# Mutating a nanobody against a Meloidogyne javanica PH domain protein

The target was a PH domain-containing protein from the root-knot nematode Meloidogyne javanica, possibly just one domain of it. The site was a mostly loop-built surface mixing hydrophobic and charged side chains.

Target sequence: MSSLIKEGFIQRYKAGFLISNKWKSNYVVLYSDSTLAFFNNRGDGRPVETIYLKNVVPYTCVGFMCDRMPVRRPSLPQGVAVQRLVGIGMDPQASKVHWILFPSEQIL

Starting nanobody (VHH): QVQLVESGGGLVQTGDSLRLSCAASGRTSRIYAMGWFRQAPGKERELVAAIILTSGSTYYADFAKGRFTISRDNAKNMLYLRMSSLKPEDTAVYYCAAAFFFSDISRAEYYAYWGQGTQVTVSS

Backbone model:
Amino acid sequence: MSSLIKEGFIQRYKAGFLISNKWKSNYVVLYSDSTLAFFNNRGDGRPVETIYLKNVVPYTCVGFMCDRMPVRRPSLPQGVAVQRLVGIGMDPQASKVHWILFPSEQIL
Amino acid sequence: QVQLVESGGGLVQTGDSLRLSCAASGRTSRIYAMGWFRQAPGKERELVAAIILTSGSTYYADFAKGRFTISRDNAKNMLYLRMSSLKPEDTAVYYCAAAFFFSDISRAEYYAYWGQGTQVTVSS
Repeated sequence: MSSLIKEGFIQRYKAGFLISNKWKSNYVVLYSDSTLAFFNNRGDGRPVETIYLKNVVPYTCVGFMCDRMPVRRPSLPQGVAVQRLVGIGMDPQASKVHWILFPSEQIL
Repeated sequence: QVQLVESGGGLVQTGDSLRLSCAASGRTSRIYAMGWFRQAPGKERELVAAIILTSGSTYYADFAKGRFTISRDNAKNMLYLRMSSLKPEDTAVYYCAAAFFFSDISRAEYYAYWGQGTQVTVSS
């Protein structure tokens, strides 16, 4: 089994007609095999989303570079610096993007 | 949405020169890099040359160095490949491609949009 490298709370963008809050807290775990697992709550047994980062590093943008992506980034909460933003595109067209706000400007 | 249309392919003889053109249209303002790839029958698509649009930096496959030149006309949204000293092994379908992300621009999987290709055939 892959070992845990890092974990913590982040905000992940959730777009939807019925969702009043666009940014939702998730608990995220990074494993040694490059798997990034997202959980609705700390301690949940199964992730709601899993990303194999090694496959998507070329489509990942941080901070101001998110404005270079082929799709428009979401609006940030008031007072939030763009340096906290990461966009993980899932393909070369960024047809799906996981938008993540880290708790500080120190990403990675 | 980006549309890429290649032209300028054809049948030529060993030693000839040929210029390929690629017209880009649509949402081209966010394109980071453009490239020429080629694919011969039974082989994988391979990089010929690429250019980073913001810096003008160019990259060439080893077989293309000294023989091929990639260039761009920003005002016309045109990408070119001038090929000289053509050899029979240069016979392939040549594709124009556009990428939005800077990573390893030699890899085809990082390019989002592709043209239909133009056939280049070099006879002995």

Numbering runs sequentially along each chain, without an antibody scheme. All structures and binding effects came from a prediction model's assessment of the interface, and none was measured. Each step mutated the best design so far, initially the starting nanobody.

## Step 1: Ala99→Lys

With Ala99→Lys in CDR3, binding was expected to increase. The starting nanobody had no reliable placement on the target, whereas this variant docked. Lys99 made no consistent target contact, so its effect may have been indirect, perhaps through loop shape. The mutation was kept.

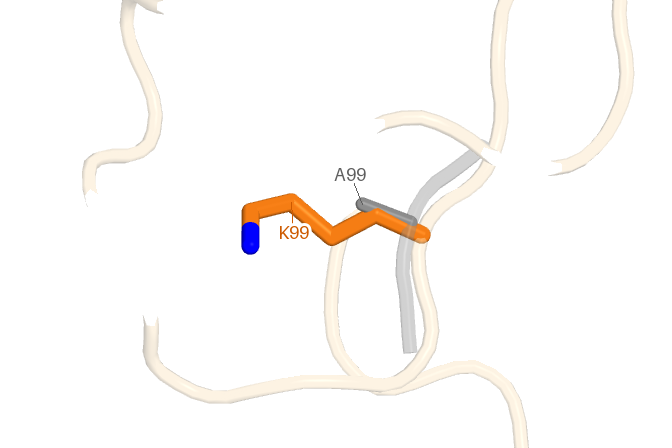
Ala99→Lys, with the old side chain gray, the new one orange, and no target residue (blue in the close-ups) near enough to draw. Dashes in these pictures mark polar contacts in a single prediction; a bond that most other predictions lack is treated as absent in the text.

## Step 2: Arg30→Glu, Glu109→Tyr, Tyr110→Trp, Ala112→Val

This variant was predicted to bind far more loosely, and lost its defined pose. In CDR1, Arg30 had hydrogen-bonded to the backbone of target Asp67 and Met69, which glutamate is poorly suited to do. In CDR3, Glu109 had grazed target Tyr59 and Pro92, Tyr110 had rested on Pro58 and Tyr59, and Ala112 on Pro92 and Gln93. Bulkier replacements may have crowded these contacts.

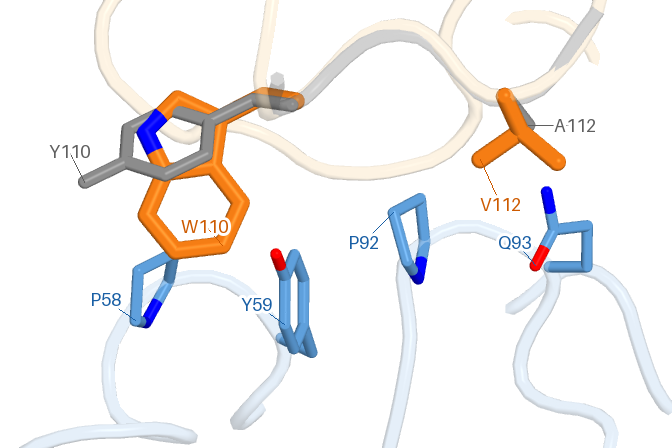
Tyr110→Trp and Ala112→Val overlaid on the earlier pose, with target Pro58, Tyr59, Pro92 and Gln93.

## Step 3: Arg30→Gly, Ile105→Val, Tyr110→Asn

Predicted binding after these mutations was sharply reduced, with no dependable pose. Glycine removed the hydrogen-bonding side chain of binder Arg30, and asparagine removed the ring lying on target Pro58 and Tyr59. CDR3's Ile105 had made no lasting contact. The effects could not be separated.

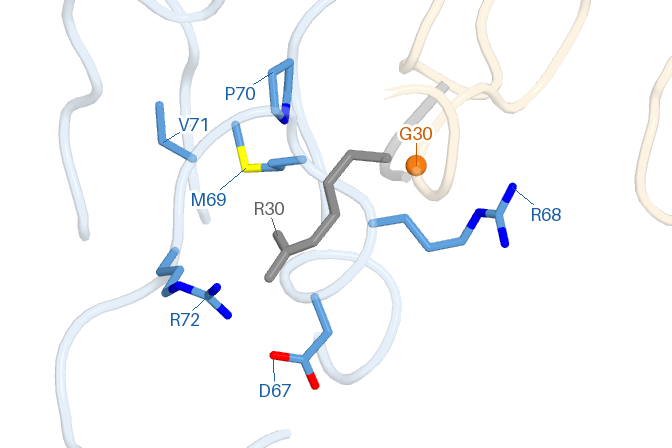
Arg30→Gly beside target residues Asp67 through Arg72.

## Step 4: Leu53→Ile, Phe100→Met, Phe102→Arg, Glu109→Asp

Per the model, binding moved upward, and all four were kept. In CDR3, Met100 preserved the packing on target Pro70, and Arg102 that on Met65, despite the nearby like charge of target Arg68. Asp109 replaced glutamate's glancing contacts with a backbone hydrogen bond to target Tyr59. Position 53, in CDR2, stayed off the interface. The new bond may have helped, though no mutation was tested alone.

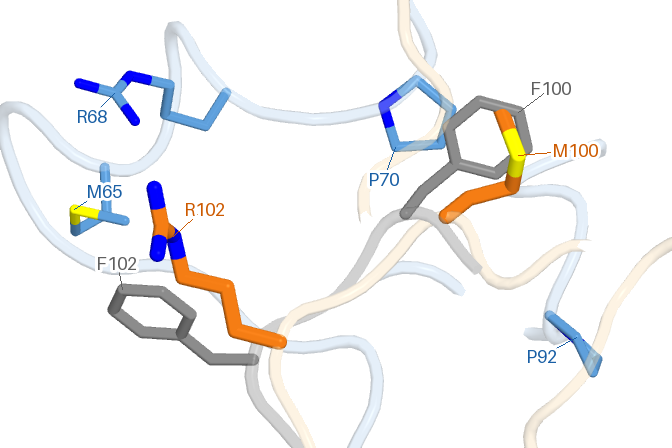
Phe100→Met and Phe102→Arg with target Met65, Arg68, Pro70 and Pro92.

## Step 5: Ser103→Thr, Ile105→Val, Tyr110→Ser

With these CDR3 mutations, binding was expected to rise, and they were carried forward. Position 103 left target Pro58 to brush Arg68, Ser110 only skimmed the surface tyrosine had covered, and Val105 made no steady contact.

Binder Arg102 now packed against target Arg68, formed a main-chain hydrogen bond with it, and bonded to the Asp67 backbone. Binder Arg30 lost its hold on target Asp67, Met69 and Pro70. CDR3 thus appeared to take over this stretch from CDR1.

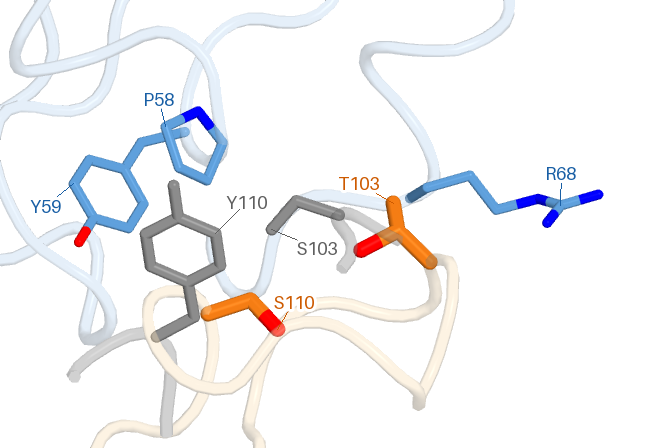
Tyr110→Ser and Ser103→Thr with target Pro58, Tyr59 and Arg68.

## Step 6: Ala33→Gly

The Ala33→Gly variant was predicted to bind more loosely and was dropped. Neither residue at this CDR1 position held a target contact, and binder Met100 even gained packing on target Gln93. The contacts did not explain the decline; glycine may have loosened the binder's own structure.

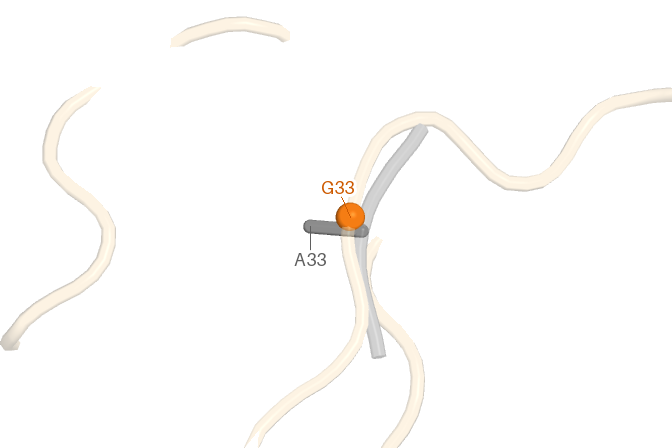
Ala33→Gly, with no target residue close enough to draw.

## Step 7: Arg30→Lys, Arg107→Gly

Modelled binding after this pair improved, and both were retained. Position 30 remained off the interface, Gly107 in CDR3 gave up arginine's faint contact with target Pro58, and binder Met100 gained packing on target Gln93. That same gain had accompanied a decline in step 6, so the contacts offered no clear explanation.

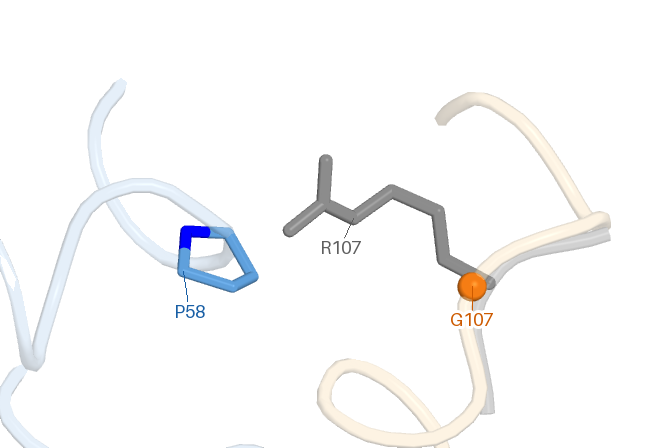
Arg107→Gly near target Pro58.

## Step 8: Phe101→Gly, Ser110→Gly, Tyr113→Phe

Per the model, binding fell steeply, and the pose became uncertain. Binder Phe101 had nestled among target Tyr59, Cys61, Met69, Pro70, Pro92 and Ala94, a hydrophobic patch well suited to an aromatic ring. Its loss was the likeliest cause, since Ser110 and Tyr113, also in CDR3, had only grazed the target, the latter at Gln93.

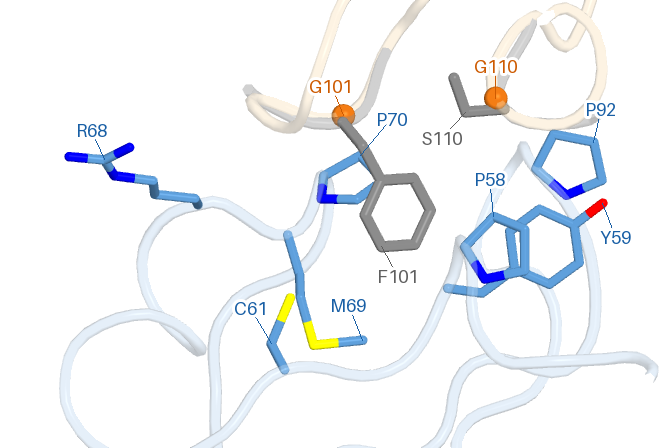
Phe101→Gly and Ser110→Gly overlaid on the earlier pose, with target residues including Tyr59, Cys61, Met69, Pro70 and Pro92.

## Step 9: Arg102→Pro

With Arg102→Pro, binding was expected to decrease, so arginine stayed. Proline packed against target Cys61, Met65 and Arg68 but lost both hydrogen bonds, having no donor in its side chain or backbone. Binder Thr103 gained a bond to the backbone of target Pro58, while Met100, Phe101 and Asp109 each shed a packing contact. The new contacts apparently could not replace arginine's.

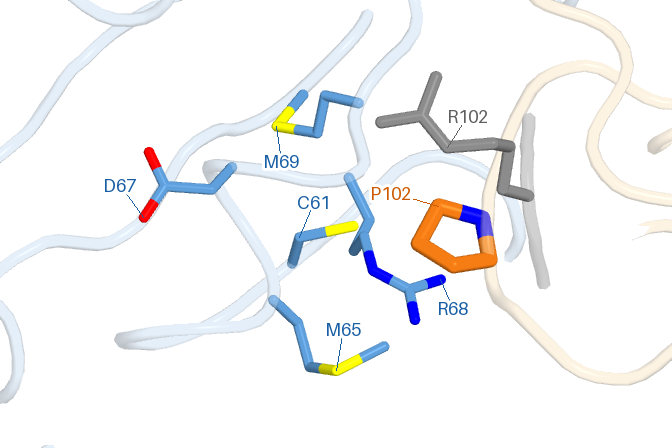
Arg102→Pro with target Cys61, Met65, Asp67, Arg68 and Met69.

## Step 10: Arg102→Gly, Asp109→Gly, Ser110→Thr, Tyr113→Leu

This variant was predicted to bind much more weakly and had no reliable pose. The glycines replaced two anchors: Arg102, on target Asp67 and Arg68, and Asp109, on Pro58 and Tyr59. Lost packing and added flexibility plausibly outweighed the changes at lightly engaged positions 110 and 113.

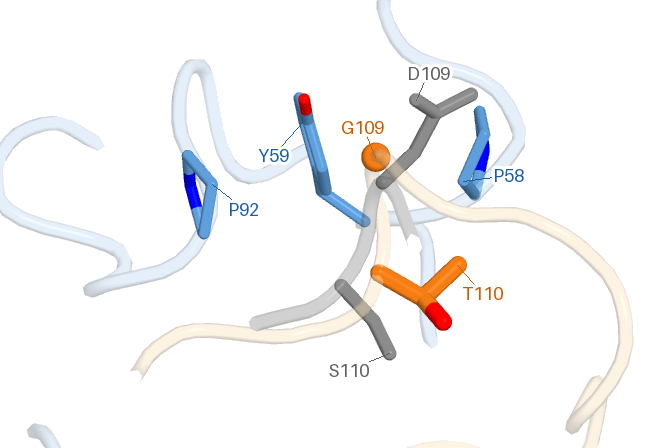
Asp109→Gly and Ser110→Thr with target Pro58, Tyr59 and Pro92.

## Step 11: Tyr111→Leu

Computed binding after Tyr111→Leu was greatly reduced, and the binder no longer docked convincingly. This CDR3 tyrosine had only brushed target Pro92, too little to explain the loss. It may instead have braced the loop that presented the contacting residues.

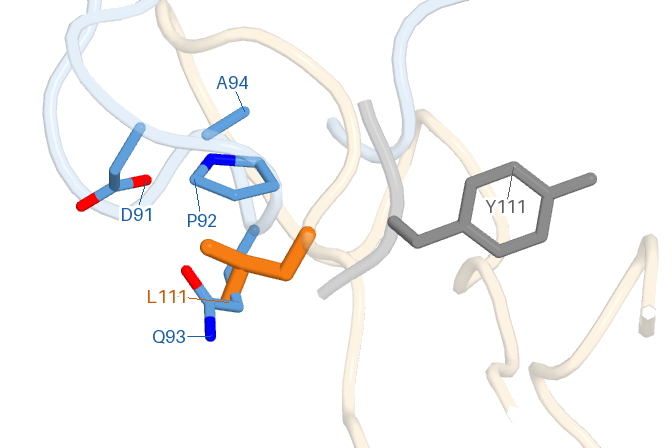
Tyr111→Leu overlaid on the earlier pose, with target Asp91 through Ala94.

## Step 12: Arg102→Thr, Ser110→Phe, Tyr111→Trp, Ala112→Asp

Per the model, binding moved far downward, leaving no settled pose. Threonine lacked Arg102's reach toward the target Asp67 backbone, and positions 110 and 111 grew bulkier. Aspartate put a charge where Ala112 had fitted against target Pro92 and Gln93, with a backbone hydrogen bond to the latter. Any of these could have contributed.

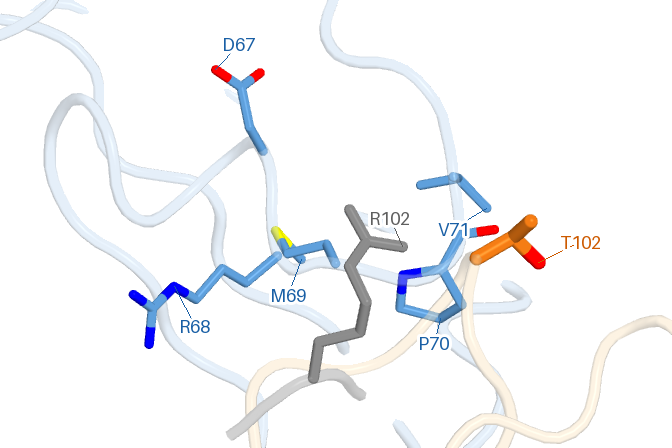
Arg102→Thr overlaid on the earlier pose, with target Asp67 through Val71.

## Step 13: Thr103→Ser, Ser110→Gly, Tyr111→Gly

With these mutations, binding was expected to drop sharply, and no clear pose emerged. All three original residues had touched the target only lightly, Thr103 at Met65 and Arg68. Given step 11, losing binder Tyr111 may have sufficed, and adjacent glycines could have slackened the loop further.

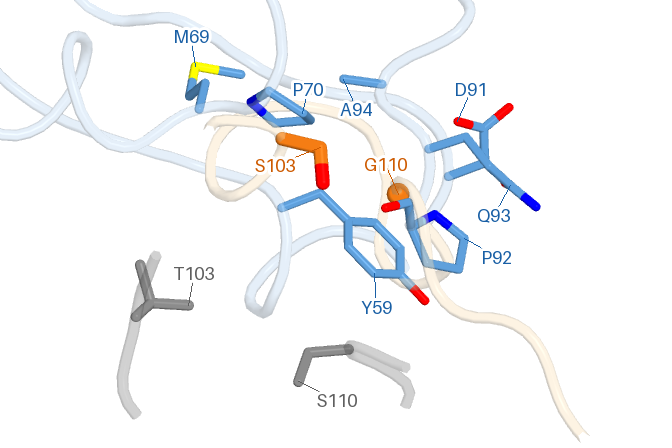
Ser110→Gly and Thr103→Ser overlaid on the earlier pose, with target residues including Tyr59, Met69, Pro70 and Pro92.

## Step 14: Arg102→His, Ser110→Asp, Tyr111→Phe

This variant was predicted to bind far less tightly, without a trustworthy pose. Histidine shortened the side chain bonding to target Asp67, and aspartate added charge near Pro58 and Tyr59. Phenylalanine kept binder Tyr111's ring but not its hydroxyl, whose importance this combination could not establish.

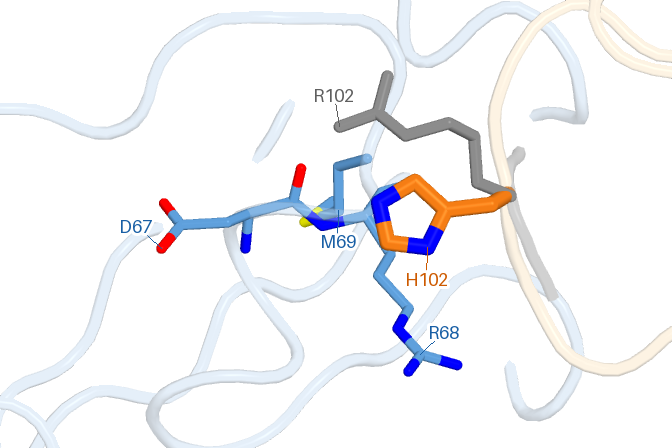
Arg102→His overlaid on the earlier pose, with target Asp67, Arg68 and Met69.

## Step 15: Thr103→Asp, Ser110→Val, Tyr113→Ser

Predicted binding after these mutations was much reduced, and the placement became unreliable. Asp103 might have paired with target Arg68, but no net benefit appeared. All three positions had been peripheral, so their contacts explained little; altered loop shape was one possibility.

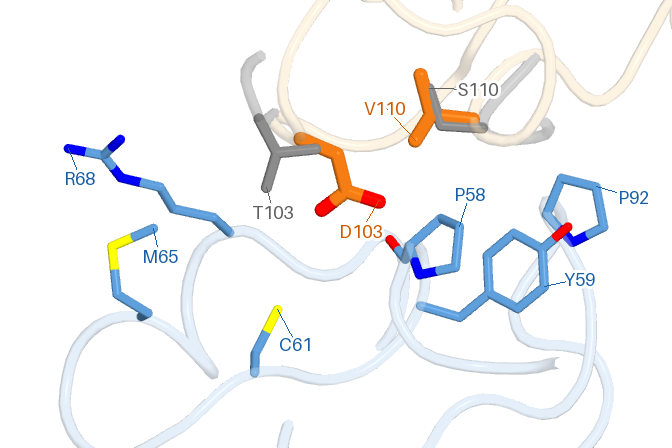
Thr103→Asp and Ser110→Val overlaid on the earlier pose, with target residues including Pro58, Tyr59, Met65 and Arg68.

## Step 16: Met100→Tyr, Arg102→Tyr, Ser106→Pro, Asp109→Glu

Per the model, binding declined heavily, and the pose was lost. Rigid rings replaced flexible Met100, on target Pro70 and Gln93, and Arg102, on Asp67 and Arg68. Glutamate lengthened the residue bonded to target Tyr59, while proline may have constrained CDR3 at the non-contacting position 106. No single cause was isolated.

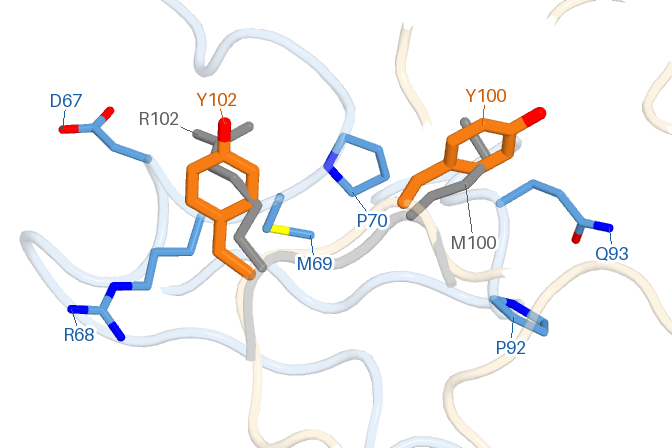
Arg102→Tyr and Met100→Tyr overlaid on the earlier pose, with target Asp67 through Pro70, Pro92 and Gln93.

## Step 17: Phe101→Trp, Arg102→His, Tyr111→Ile

With this trio, binding was expected to weaken greatly, and docking was again uncertain. Tryptophan may have been too large for the hydrophobic patch that held binder Phe101. However, Arg102 and Tyr111 had each proved sensitive alone, so tryptophan's own effect remained unknown.

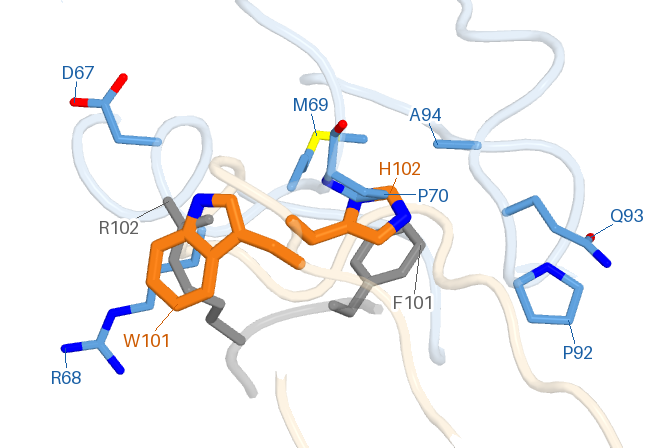
Phe101→Trp and Arg102→His overlaid on the earlier pose, with target Asp67 through Pro70 and Pro92 through Ala94.

## Step 18: Met100→Phe, Arg102→Leu, Asp109→Glu, Ser110→Tyr

This variant, which restored three starting residues, was predicted to bind more loosely and was set aside. Tyr110 again covered target Pro58 and Tyr59, and binder Lys30 bonded to the backbone of target Asp67 and Met69, as Arg30 once had. But Phe100 kept only target Pro70, Leu102 merely packed on Met65, and Glu109 lost the bond to Tyr59. The earlier arrangement had seemingly returned at the expense of CDR3's hydrogen bonds.

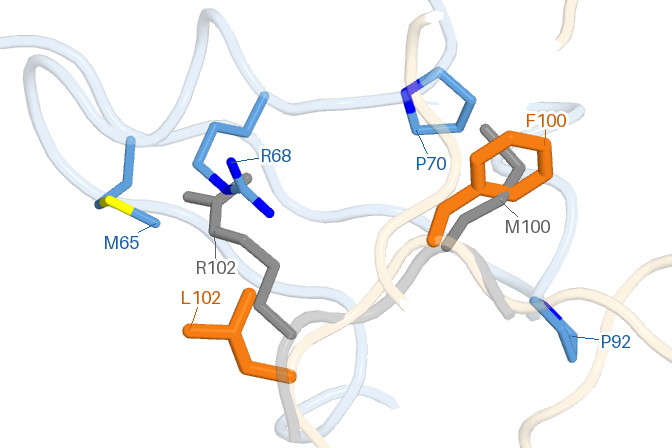
Arg102→Leu and Met100→Phe, with the old binder overlaid on the new pose beside target Met65, Arg68, Pro70 and Pro92.

## The overall best design

The step 7 design, combining the mutations of steps 1, 4, 5 and 7, finished best. Its predicted binding far exceeded that of the start, and its modelled interface was confident.

Final sequence: QVQLVESGGGLVQTGDSLRLSCAASGRTSKIYAMGWFRQAPGKERELVAAIIITSGSTYYADFAKGRFTISRDNAKNMLYLRMSSLKPEDTAVYYCAAKMFRTDVSGADSYAYWGQGTQVTVSS

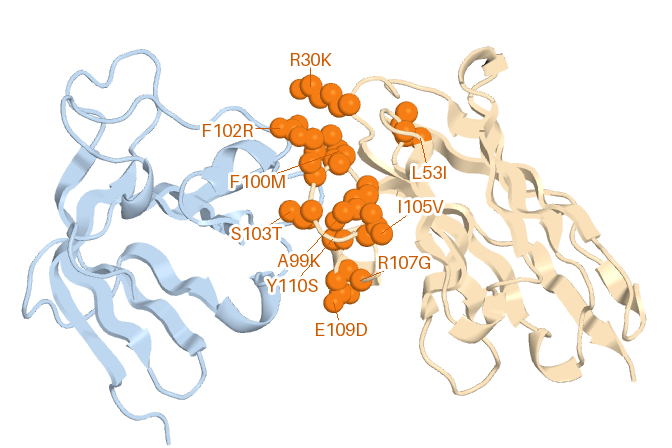
The whole final complex, with the target pale blue, the binder pale orange and side chains differing from the start as orange spheres.

## What this target wanted from a binder

The predictions favored an interface carried by CDR3. At its center, Phe101 lay among target Tyr59, Cys61, Met69, Pro70, Pro92 and Ala94, flanked by flexible, hydrophobic Met100 on Pro70 and Gln93. Position 102 did best with arginine, a long hydrogen-bond donor engaging the backbone of target Asp67 and Arg68. Compact residues suited the edges: Asp109 at target Pro58 and Tyr59, and Ala112 at Pro92 and Gln93, each with a backbone hydrogen bond. Apart from Arg102, these preferences rested on contacts and combined mutations.

The predictions also favored Lys99, Tyr111 and Ala33, each supported by a single mutation despite little or no target contact. They disfavored proline at 102, leucine at 111 and glycine at 33, along with combinations that stripped or enlarged the main CDR3 contact residues.